# Fitting an antibody to a DUF4878 protein

This site asks a binder to handle greasy and charged surfaces side by side. The target, a DUF4878 domain-containing protein from Gemmatimonadota, exposes aromatic and aliphatic side chains among arginines and backbone groups that need polar partners. The binder, an antibody Fv, must cover the first kind without stranding the second. All structures and binding outcomes here are predictions from modeled interfaces, not measurements.

Target sequence: MRISVTVALLLAACGGGSNLGTAAPVASSAQALREFMKAAADSSISRMAELWGTSHGPAGATRNPADFEKRLILIQTYLRADSTKVVSDIGVPGEEDQRRLQVAIYRMGCMKQVPALMLRLKNGGWIVNNIELASAGNPARPCEES

Starting Fv: VH: QVQLQESGPGLVAPSQSLSITCTVSGFSLLVATVNWVRQPPGKGLEWLGMIKFFDNVSYNSALKSRLSISKDNSKSQVFLKMNSLHTDDTARYYCARIMGFRMDYWGQGTTLTVSS VL: DIVLTQSPASLSASVGETVTITCRASGNVFNYVAWYQQKQGKSPQLLVYYASNLADGVPSRFSGSGSGTQYSLKINSLQPEDFGSYYCQHFLSSPYTFGGGTKLEIK

Folding the sequences together gives this model.
């Protein structure tokens, strides 16, 4: 009696320039932004890098731009907050893989609203594509109008 | 204080290329988006494109094939290049910062004349 | 692409009058609308953002309103310095198109 085991190797050939990494995809744009804000509060640059990037993939996986860690440290500095809340989440017409969100950040009882553009990757995971840090104001003077 | 300033060639012949530099101060190109807008004489404003922190660029679709936007973060400069100029490209060219849902600071603009 | 249609294209008014300029979008822009003033020979200056928020230093006689596809800029009690051109712009999706402009002239 012969037992034949057929192992089919599926080679997923993705076009050059993409690296989606191995982090579990986050299926909701709002949840991805919440996790990004939490990573910033926790000073977890590596987790921020899993949740921030372009259509080619998160910066932690693609390692682009080369100075992504420096940029994430600066982003984390602007986004330090006592608490945060996603307060708006809307689709972009004609762009099913993009959503515009706003996150309210609270520091010492004062609030700033910070816009973000979220992008859905080919694996269905959402990441931060852009976050408007100037809208966060000066973290050293949280109640000052910018 | 936030400032943007454009510099360009002024006069260029048709079929040639345009290169304009926007020099910024009072903010970092690492965390800000800069865009380009033009205005033909006596006409309205036309959005040309923008460059973001990943050097990700969006262009006006009608001009996309002729436009290139890039930046040098260390020099605080943003560059606009436009190829294959024709007389309809005569305009004042502005760079401006996008903050949230607005363009809060504009350069003074630089005039390009495309003439033979 | 979202098209913004401004009306009127030109408008004559006297000092002290109240005027309204409108901006209609070809699709919902979710209040991602800004308004600019441009005086002859000058760069545009921000007046209103997110449909109704006044920019710093803008006199309270300016106000923005609207939702969905319909947005307005209102100028109460016109002053001599208010004459010039006005533009709306949206920020929902690239391209961030402008309205065609409204030229406000002294009567």
């Amino acid at each position: 009696m012969r037992i034949s085991v057929t192992v089919a190797l599926l080679l997923a050939a993705c076009g050059g320039g993409s690296n989606l990494g191995t982090a579990a995809p986050v299926a909701s744009s709002a949840q991805a932004l919440r996790e990004f804000m939490k990573a910033a509060a926790d000073s977890s640059i590596s987790r921020m890098a899993e949740l921030w990037g372009t259509s080619h993939g998160p910066a932690g996986a693609t390692r682009n731009p080369a100075d992504f860690e420096k940029r994430l440290i600066l982003i984390q500095t602007y986004l330090r907050a006592d608490s945060t809340k996603v307060v708006s989440d809307i689709g972009v017409p004609g762009e099913e893989d993009q959503r515009r969100l706003q996150v309210a950040i609270y520091r010492m009882g004062c609030m700033k609203q910070v816009p973000a553009l979220m992008l859905r990757l080919k694996n269905g995971g959402w990441i931060v594509n852009n976050i408007e840090l100037a809208s966060a104001g000066n973290p050293a003077r949280p109640c000052e109008e910018s | 204080q936030v400032q943007l300033q454009e510099s360009g060639p002024g006069l260029v012949a048709p079929s040639q290329s345009l290169s304009i530099t926007c020099t910024v101060s009072g903010f970092s190109l690492l965390v800000a988006t800069v865009n380009w807008v033009r205005q033909p004489p006596g006409k309205g404003l036309e959005w040309l494109g923008m460059i973001k922190f990943f050097d990700n660029v969006s262009y006006n679709s009608a001009l996309k094939s002729r436009l290139s936007i890039s930046k040098d973060n260390s020099k605080s400069q943003v560059f606009l290049k436009m190829n294959s100029l024709h007389t309809d490209d005569t305009a004042r060219y502005y760079c401006a910062r996008i903050m949230g849902f607005r363009m809060d600071y504009w350069g003074q603009g630089t005039t390009l004349t495309v003439s033979s | 692409d979202i098209v913004l249609t401004q009306s009127p294209a030109s408008l004559s008014a006297s000092v002290g009058e109240t005027v309204t300029i409108t901006c209609r979008a070809s699709g919902n822009v979710f209040n991602y609308v800004a308004w600019y003033q441009q005086k002859q020979g000058k760069s545009p200056q921000l007046l209103v953002y997110y449909a109704s928020n006044l920019a710093d230093g803008v006199p309270s006689r300016f106000s923005g309103s609207g939702s969905g596809t319909q947005y307005s800029l209102k100028i109460n009690s016109l002053q001599p310095e208010d004459f010039g051109s006005y533009y709306c712009q949206h920020f929902l999706s690239s391209p961030y198109t402008f309205g065609g402009g409204t030229k406000l002239e002294i009567k």

HC and LC mark the binder's heavy and light chains, each numbered sequentially.

## 1. HC V31I

With HC V31I, the binder is predicted to bind more strongly than the starting design. In CDR-H1, valine rests against target L74 and L133. Isoleucine keeps both and also reaches target Y78, so its extra carbon probably fills out this hydrophobic patch. The replacement is kept.

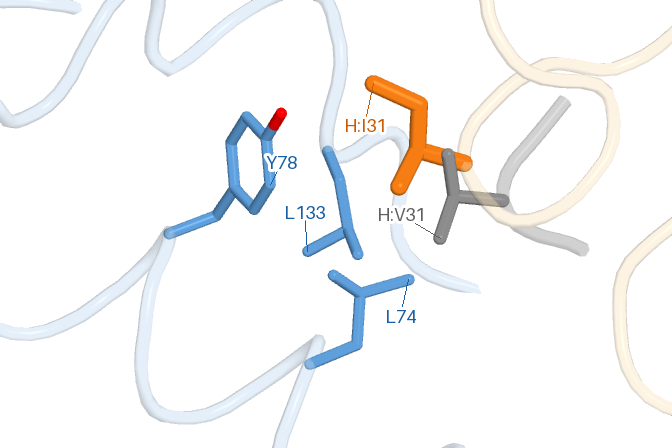
HC V31I beside target L74, Y78 and L133, with the old side chain gray, the new one orange and target residues blue. Throughout, dashed lines are the polar contacts of just the one model drawn; the text goes by what most predictions agree on, which may be fewer bonds.

## 2. HC M99K

Given HC M99K, the binder is expected to bind better. This CDR-H3 methionine lies against target A134, whereas lysine hydrogen-bonds to S146, the last residue of the target sequence. A long side chain with a polar tip may suit this spot, though contacts also shift elsewhere, including the loss of a salt bridge from HC D55 to target R71. Lysine is carried forward.

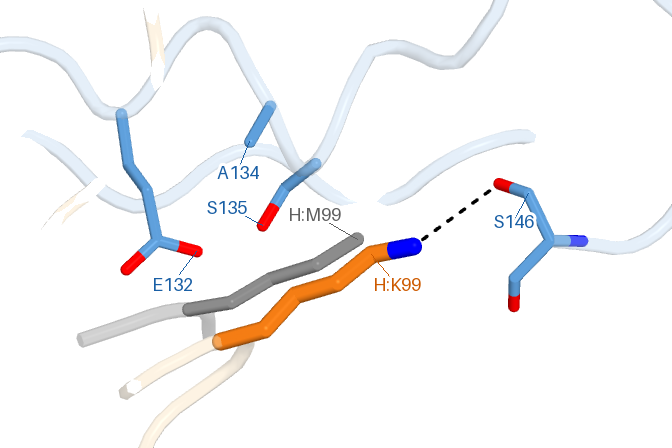
HC M99K with target E132, A134, S135 and S146.

## 3. HC F54Y

With HC F54Y engineered in, the target should find the binder a looser partner, by prediction. The CDR-H2 phenylalanine contacts target R71 and L74. Tyrosine keeps R71 but trades L74 for W52 and N130, adding a hydrogen bond to the target N129 backbone. That bond may not repay the cost of burying a hydroxyl and repositioning the ring. Phenylalanine stays.

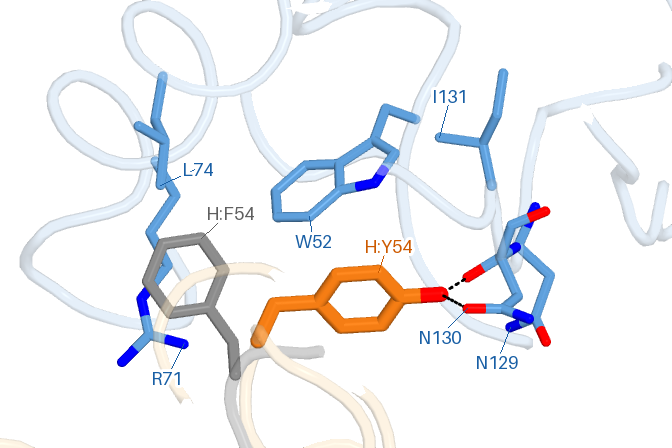
HC F54Y with target W52, R71, L74, N129 and N130.

## 4. LC L92I

The LC L92I variant is predicted to keep the strength of the best design so far. At this CDR-L3 position, both isomers sit against target I90 and P93 and hydrogen-bond to R100 through their backbone. Moving the branch point seems to matter little, and leucine stays.

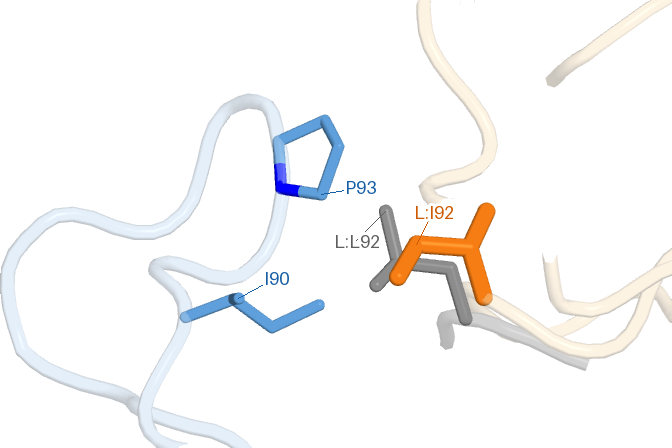
LC L92I with target I90 and P93.

## 5. LC F91Y

For the binder carrying LC F91Y, the modeled association is less favorable than for the best design so far. Phenylalanine in CDR-L3 only grazes target R100, while the tyrosine variant makes a backbone hydrogen bond to it. The contacts do not explain the decline, and the replacement is dropped.

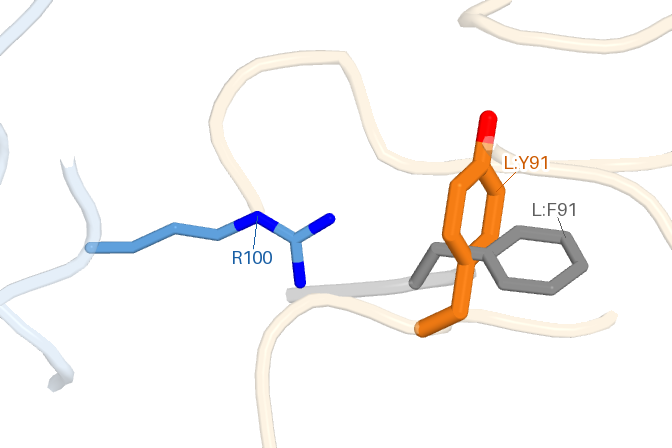
LC F91Y with target R100.

## 6. HC A32F/F54H

Carrying HC A32F/F54H, the binder forms a weaker predicted interaction. The ring at HC 32 settles against target A134, which alanine only brushes. Histidine at HC 54 gives up target R71 and L74 for W52 and a hydrogen bond to the N129 backbone. This echoes the tyrosine result, suggesting that polar rings fit poorly here, but either replacement could be responsible. Neither is kept.

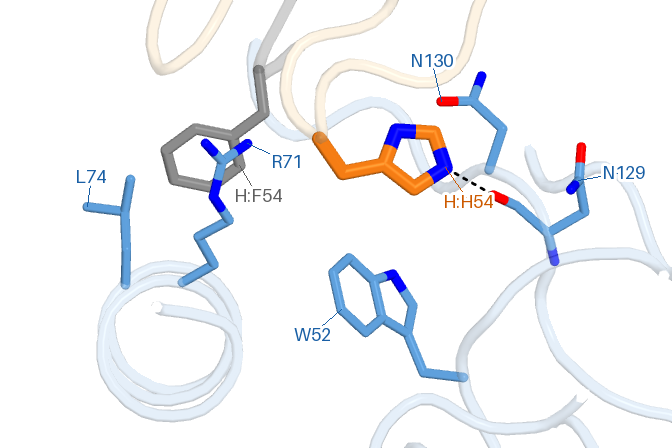
HC F54H with target W52, R71, L74, N129 and N130.

## 7. HC F101L

With HC F101L, the binder is computed to bind more strongly than the best design so far. The CDR-H3 phenylalanine touches target R100, Q102 and P115. Leucine lets go of Q102 and gains a backbone hydrogen bond to target E132, while neighboring HC G100 gains one to S135. The smaller side chain plausibly lets the loop settle closer. Leucine is adopted.

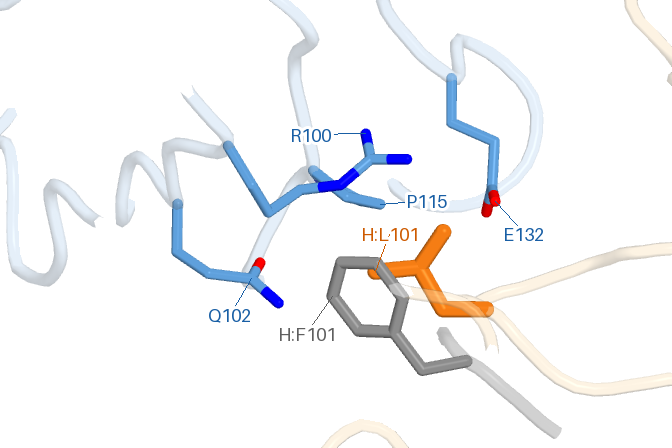
HC F101L with target R100, Q102, P115 and E132.

## 8. LC Y32W

Given LC Y32W, the binder is expected to bind worse. Tyrosine in CDR-L1 lies against target R100, but tryptophan contacts Q102 instead, and LC L92 also loses its packing on R100. The larger ring seems to disturb the fit around this arginine, so tyrosine remains.

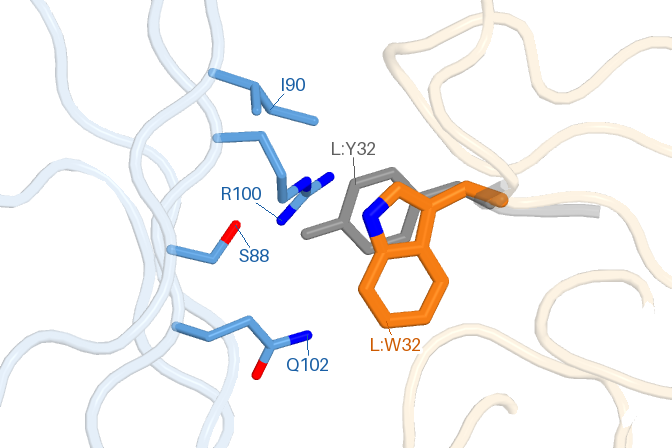
LC Y32W with target S88, I90, R100 and Q102.

## 9. LC L92V

If LC L92V is introduced, the target is predicted to find the binder an unchanged partner. Leucine now touches target V92, P93 and R100. The shorter valine keeps only V92 and the backbone hydrogen bond to R100. New contacts from LC I2 to target P93 and LC Y32 to target Q102 may compensate. Leucine is retained.

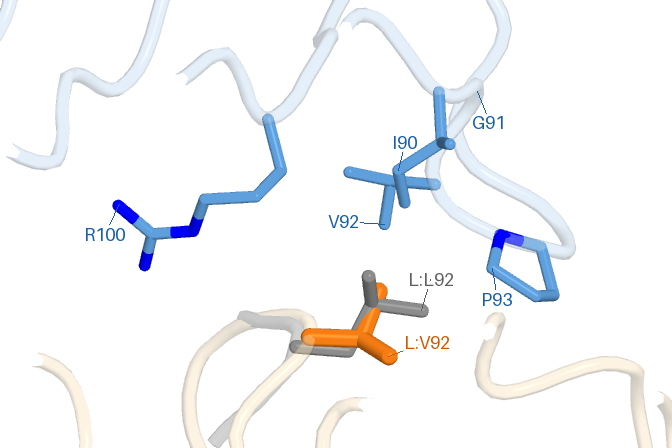
LC L92V with target I90, G91, V92, P93 and R100.

## 10. HC F53L/LC F30N

The HC F53L/LC F30N variant gains predicted strength over the best design so far. In CDR-H2, HC F53 contacts target L74, I75 and L133. Leucine keeps L133, exchanges the others for W52, and makes backbone hydrogen bonds to target R71 and N130. Alongside it, HC F54 reaches target F68 and L72, and HC K52 hydrogen-bonds to target N129. In CDR-L1, asparagine keeps target I90 but loses P93.

A better-seated CDR-H2 is a plausible explanation, but neither replacement is tested alone. Both are carried forward.

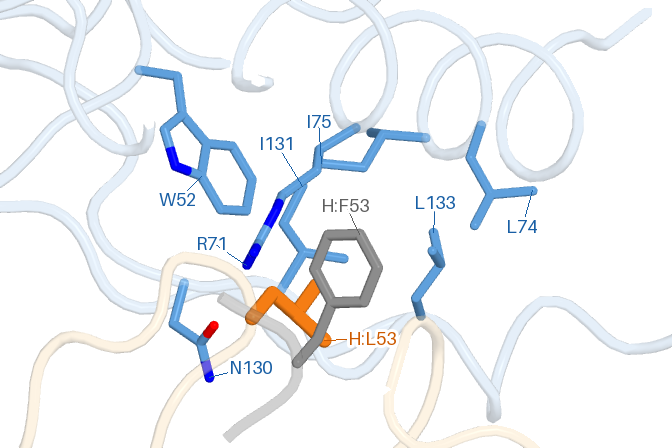
HC F53L with target W52, R71, L74, I75, N130 and L133.

## 11. LC L92E

For the binder carrying LC L92E, the predicted association is strongly disfavored relative to the best design so far. Glutamate loses leucine's packing on target V92, P93 and R100, along with the backbone hydrogen bond. HC L101 also comes off target R100. Although that arginine is close, no salt bridge forms, so the carboxylate probably sits unpaired on a largely nonpolar surface. The replacement is rejected.

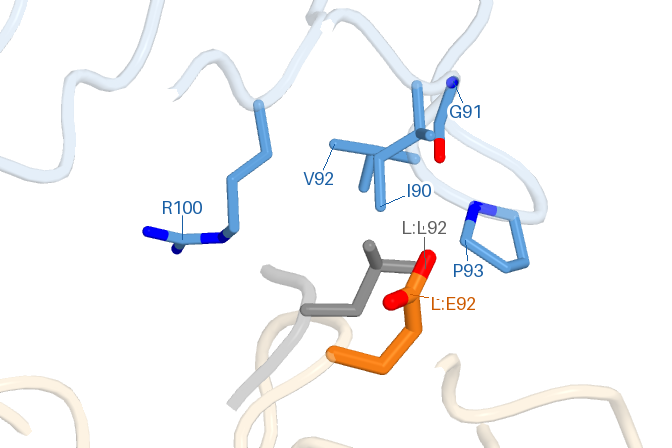
LC L92E with target I90, G91, V92, P93 and R100.

## 12. HC G100Q/LC Y96W

Carrying HC G100Q/LC Y96W, the binder forms a modeled interaction that about matches the best design so far. Glutamine preserves glycine's backbone hydrogen bonds to target E132 and S135 and adds packing on S135. Tryptophan in CDR-L3, lacking a hydroxyl, loses tyrosine's hydrogen bond to target R100. The effects could cancel or both be small. Neither replacement is kept.

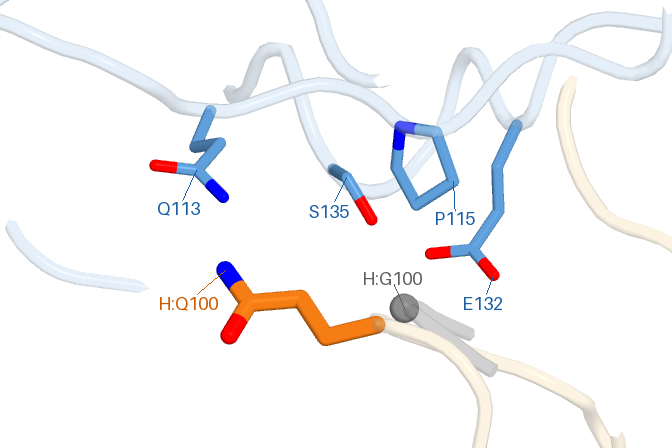
HC G100Q with target Q113, P115, E132 and S135.

## 13. HC G100Q

With HC G100Q alone, the binder is predicted to bind about as strongly as the best design so far. Both backbone hydrogen bonds persist, and glutamine adds others to target S135 and the Q113 backbone. These may simply replace bonds to water. The result also suggests that LC Y96W costs little in the previous design. Glycine stays.

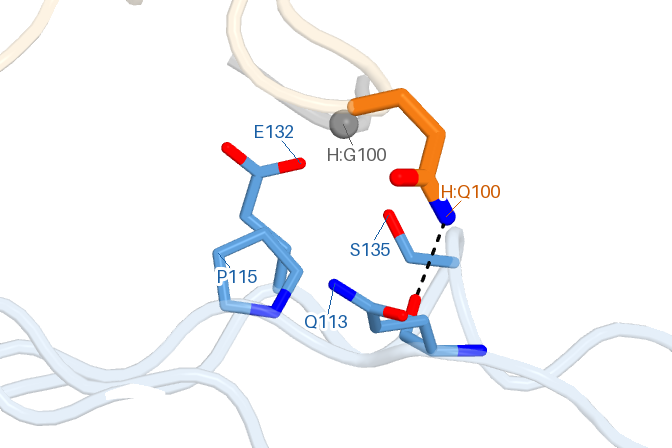
HC G100Q with target Q113, P115, E132 and S135.

## 14. HC K52R

Given HC K52R, the binder is expected to bind much the same. Arginine keeps this CDR-H2 position against target N130 but loses lysine's hydrogen bond to N129. That bond appears dispensable, or is offset by new packing of HC L30 on target R71 and HC L53 on target I75. Lysine remains.

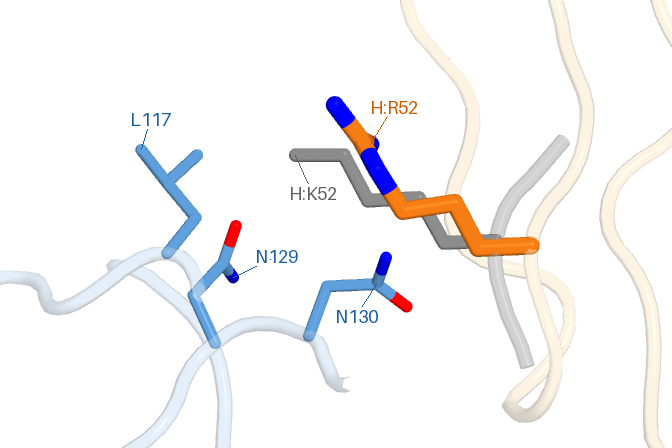
HC K52R with target L117, N129 and N130.

## 15. LC L92I

With LC L92I engineered into this later background, the target is again predicted to find an unchanged partner. Isoleucine loses target P93 but keeps V92, R100 and the backbone hydrogen bond. Aliphatic character seems to count for more than exact shape, and leucine stays.

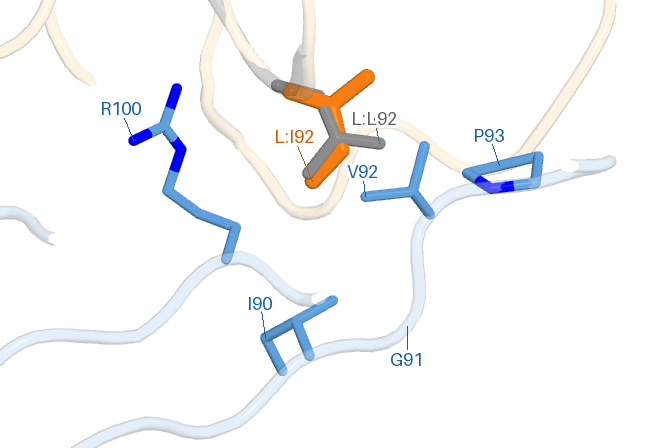
LC L92I with target I90, G91, V92, P93 and R100.

## The resulting binder

The best design overall is design 10, carrying HC V31I/F53L/M99K/F101L and LC F30N. Its interface is modeled with confidence, and its predicted binding is far better than at the start.

Final Fv: VH: QVQLQESGPGLVAPSQSLSITCTVSGFSLLIATVNWVRQPPGKGLEWLGMIKLFDNVSYNSALKSRLSISKDNSKSQVFLKMNSLHTDDTARYYCARIKGLRMDYWGQGTTLTVSS VL: DIVLTQSPASLSASVGETVTITCRASGNVNNYVAWYQQKQGKSPQLLVYYASNLADGVPSRFSGSGSGTQYSLKINSLQPEDFGSYYCQHFLSSPYTFGGGTKLEIK

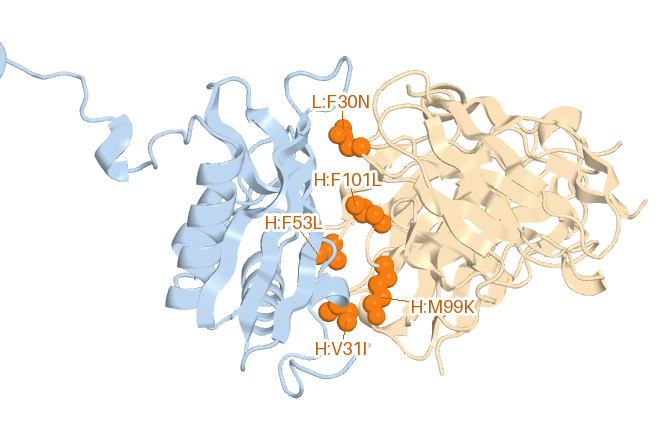
The final complex, with the target pale blue, the binder pale orange and side chains that differ from the start as orange spheres.

## What this target wants

The predictions favor nonpolar side chains over the target's helices. HC I31 covers target L74, Y78 and L133, while HC L53 meets target W52 and L133. HC F54 nestles among target W52, P65, F68, L72 and I75, with HC D55 pairing with target R71 nearby.

In CDR-H3, they favor leucine at HC 101 and backbone hydrogen bonds to target E132 and S135, which either glycine or glutamine at HC 100 supplies. Lysine is preferred to methionine at HC 99, although in the final model it rests on target A134 without the S146 bonds.

Around target R100, they favor LC Y32, LC F91 and an aliphatic residue at LC 92, whether leucine, isoleucine or valine. They argue against glutamate at LC 92 above all, and also against tryptophan at LC 32, tyrosine at LC 91 and polar rings at HC 54. An added hydrogen bond alone is a poor guide to predicted improvement here.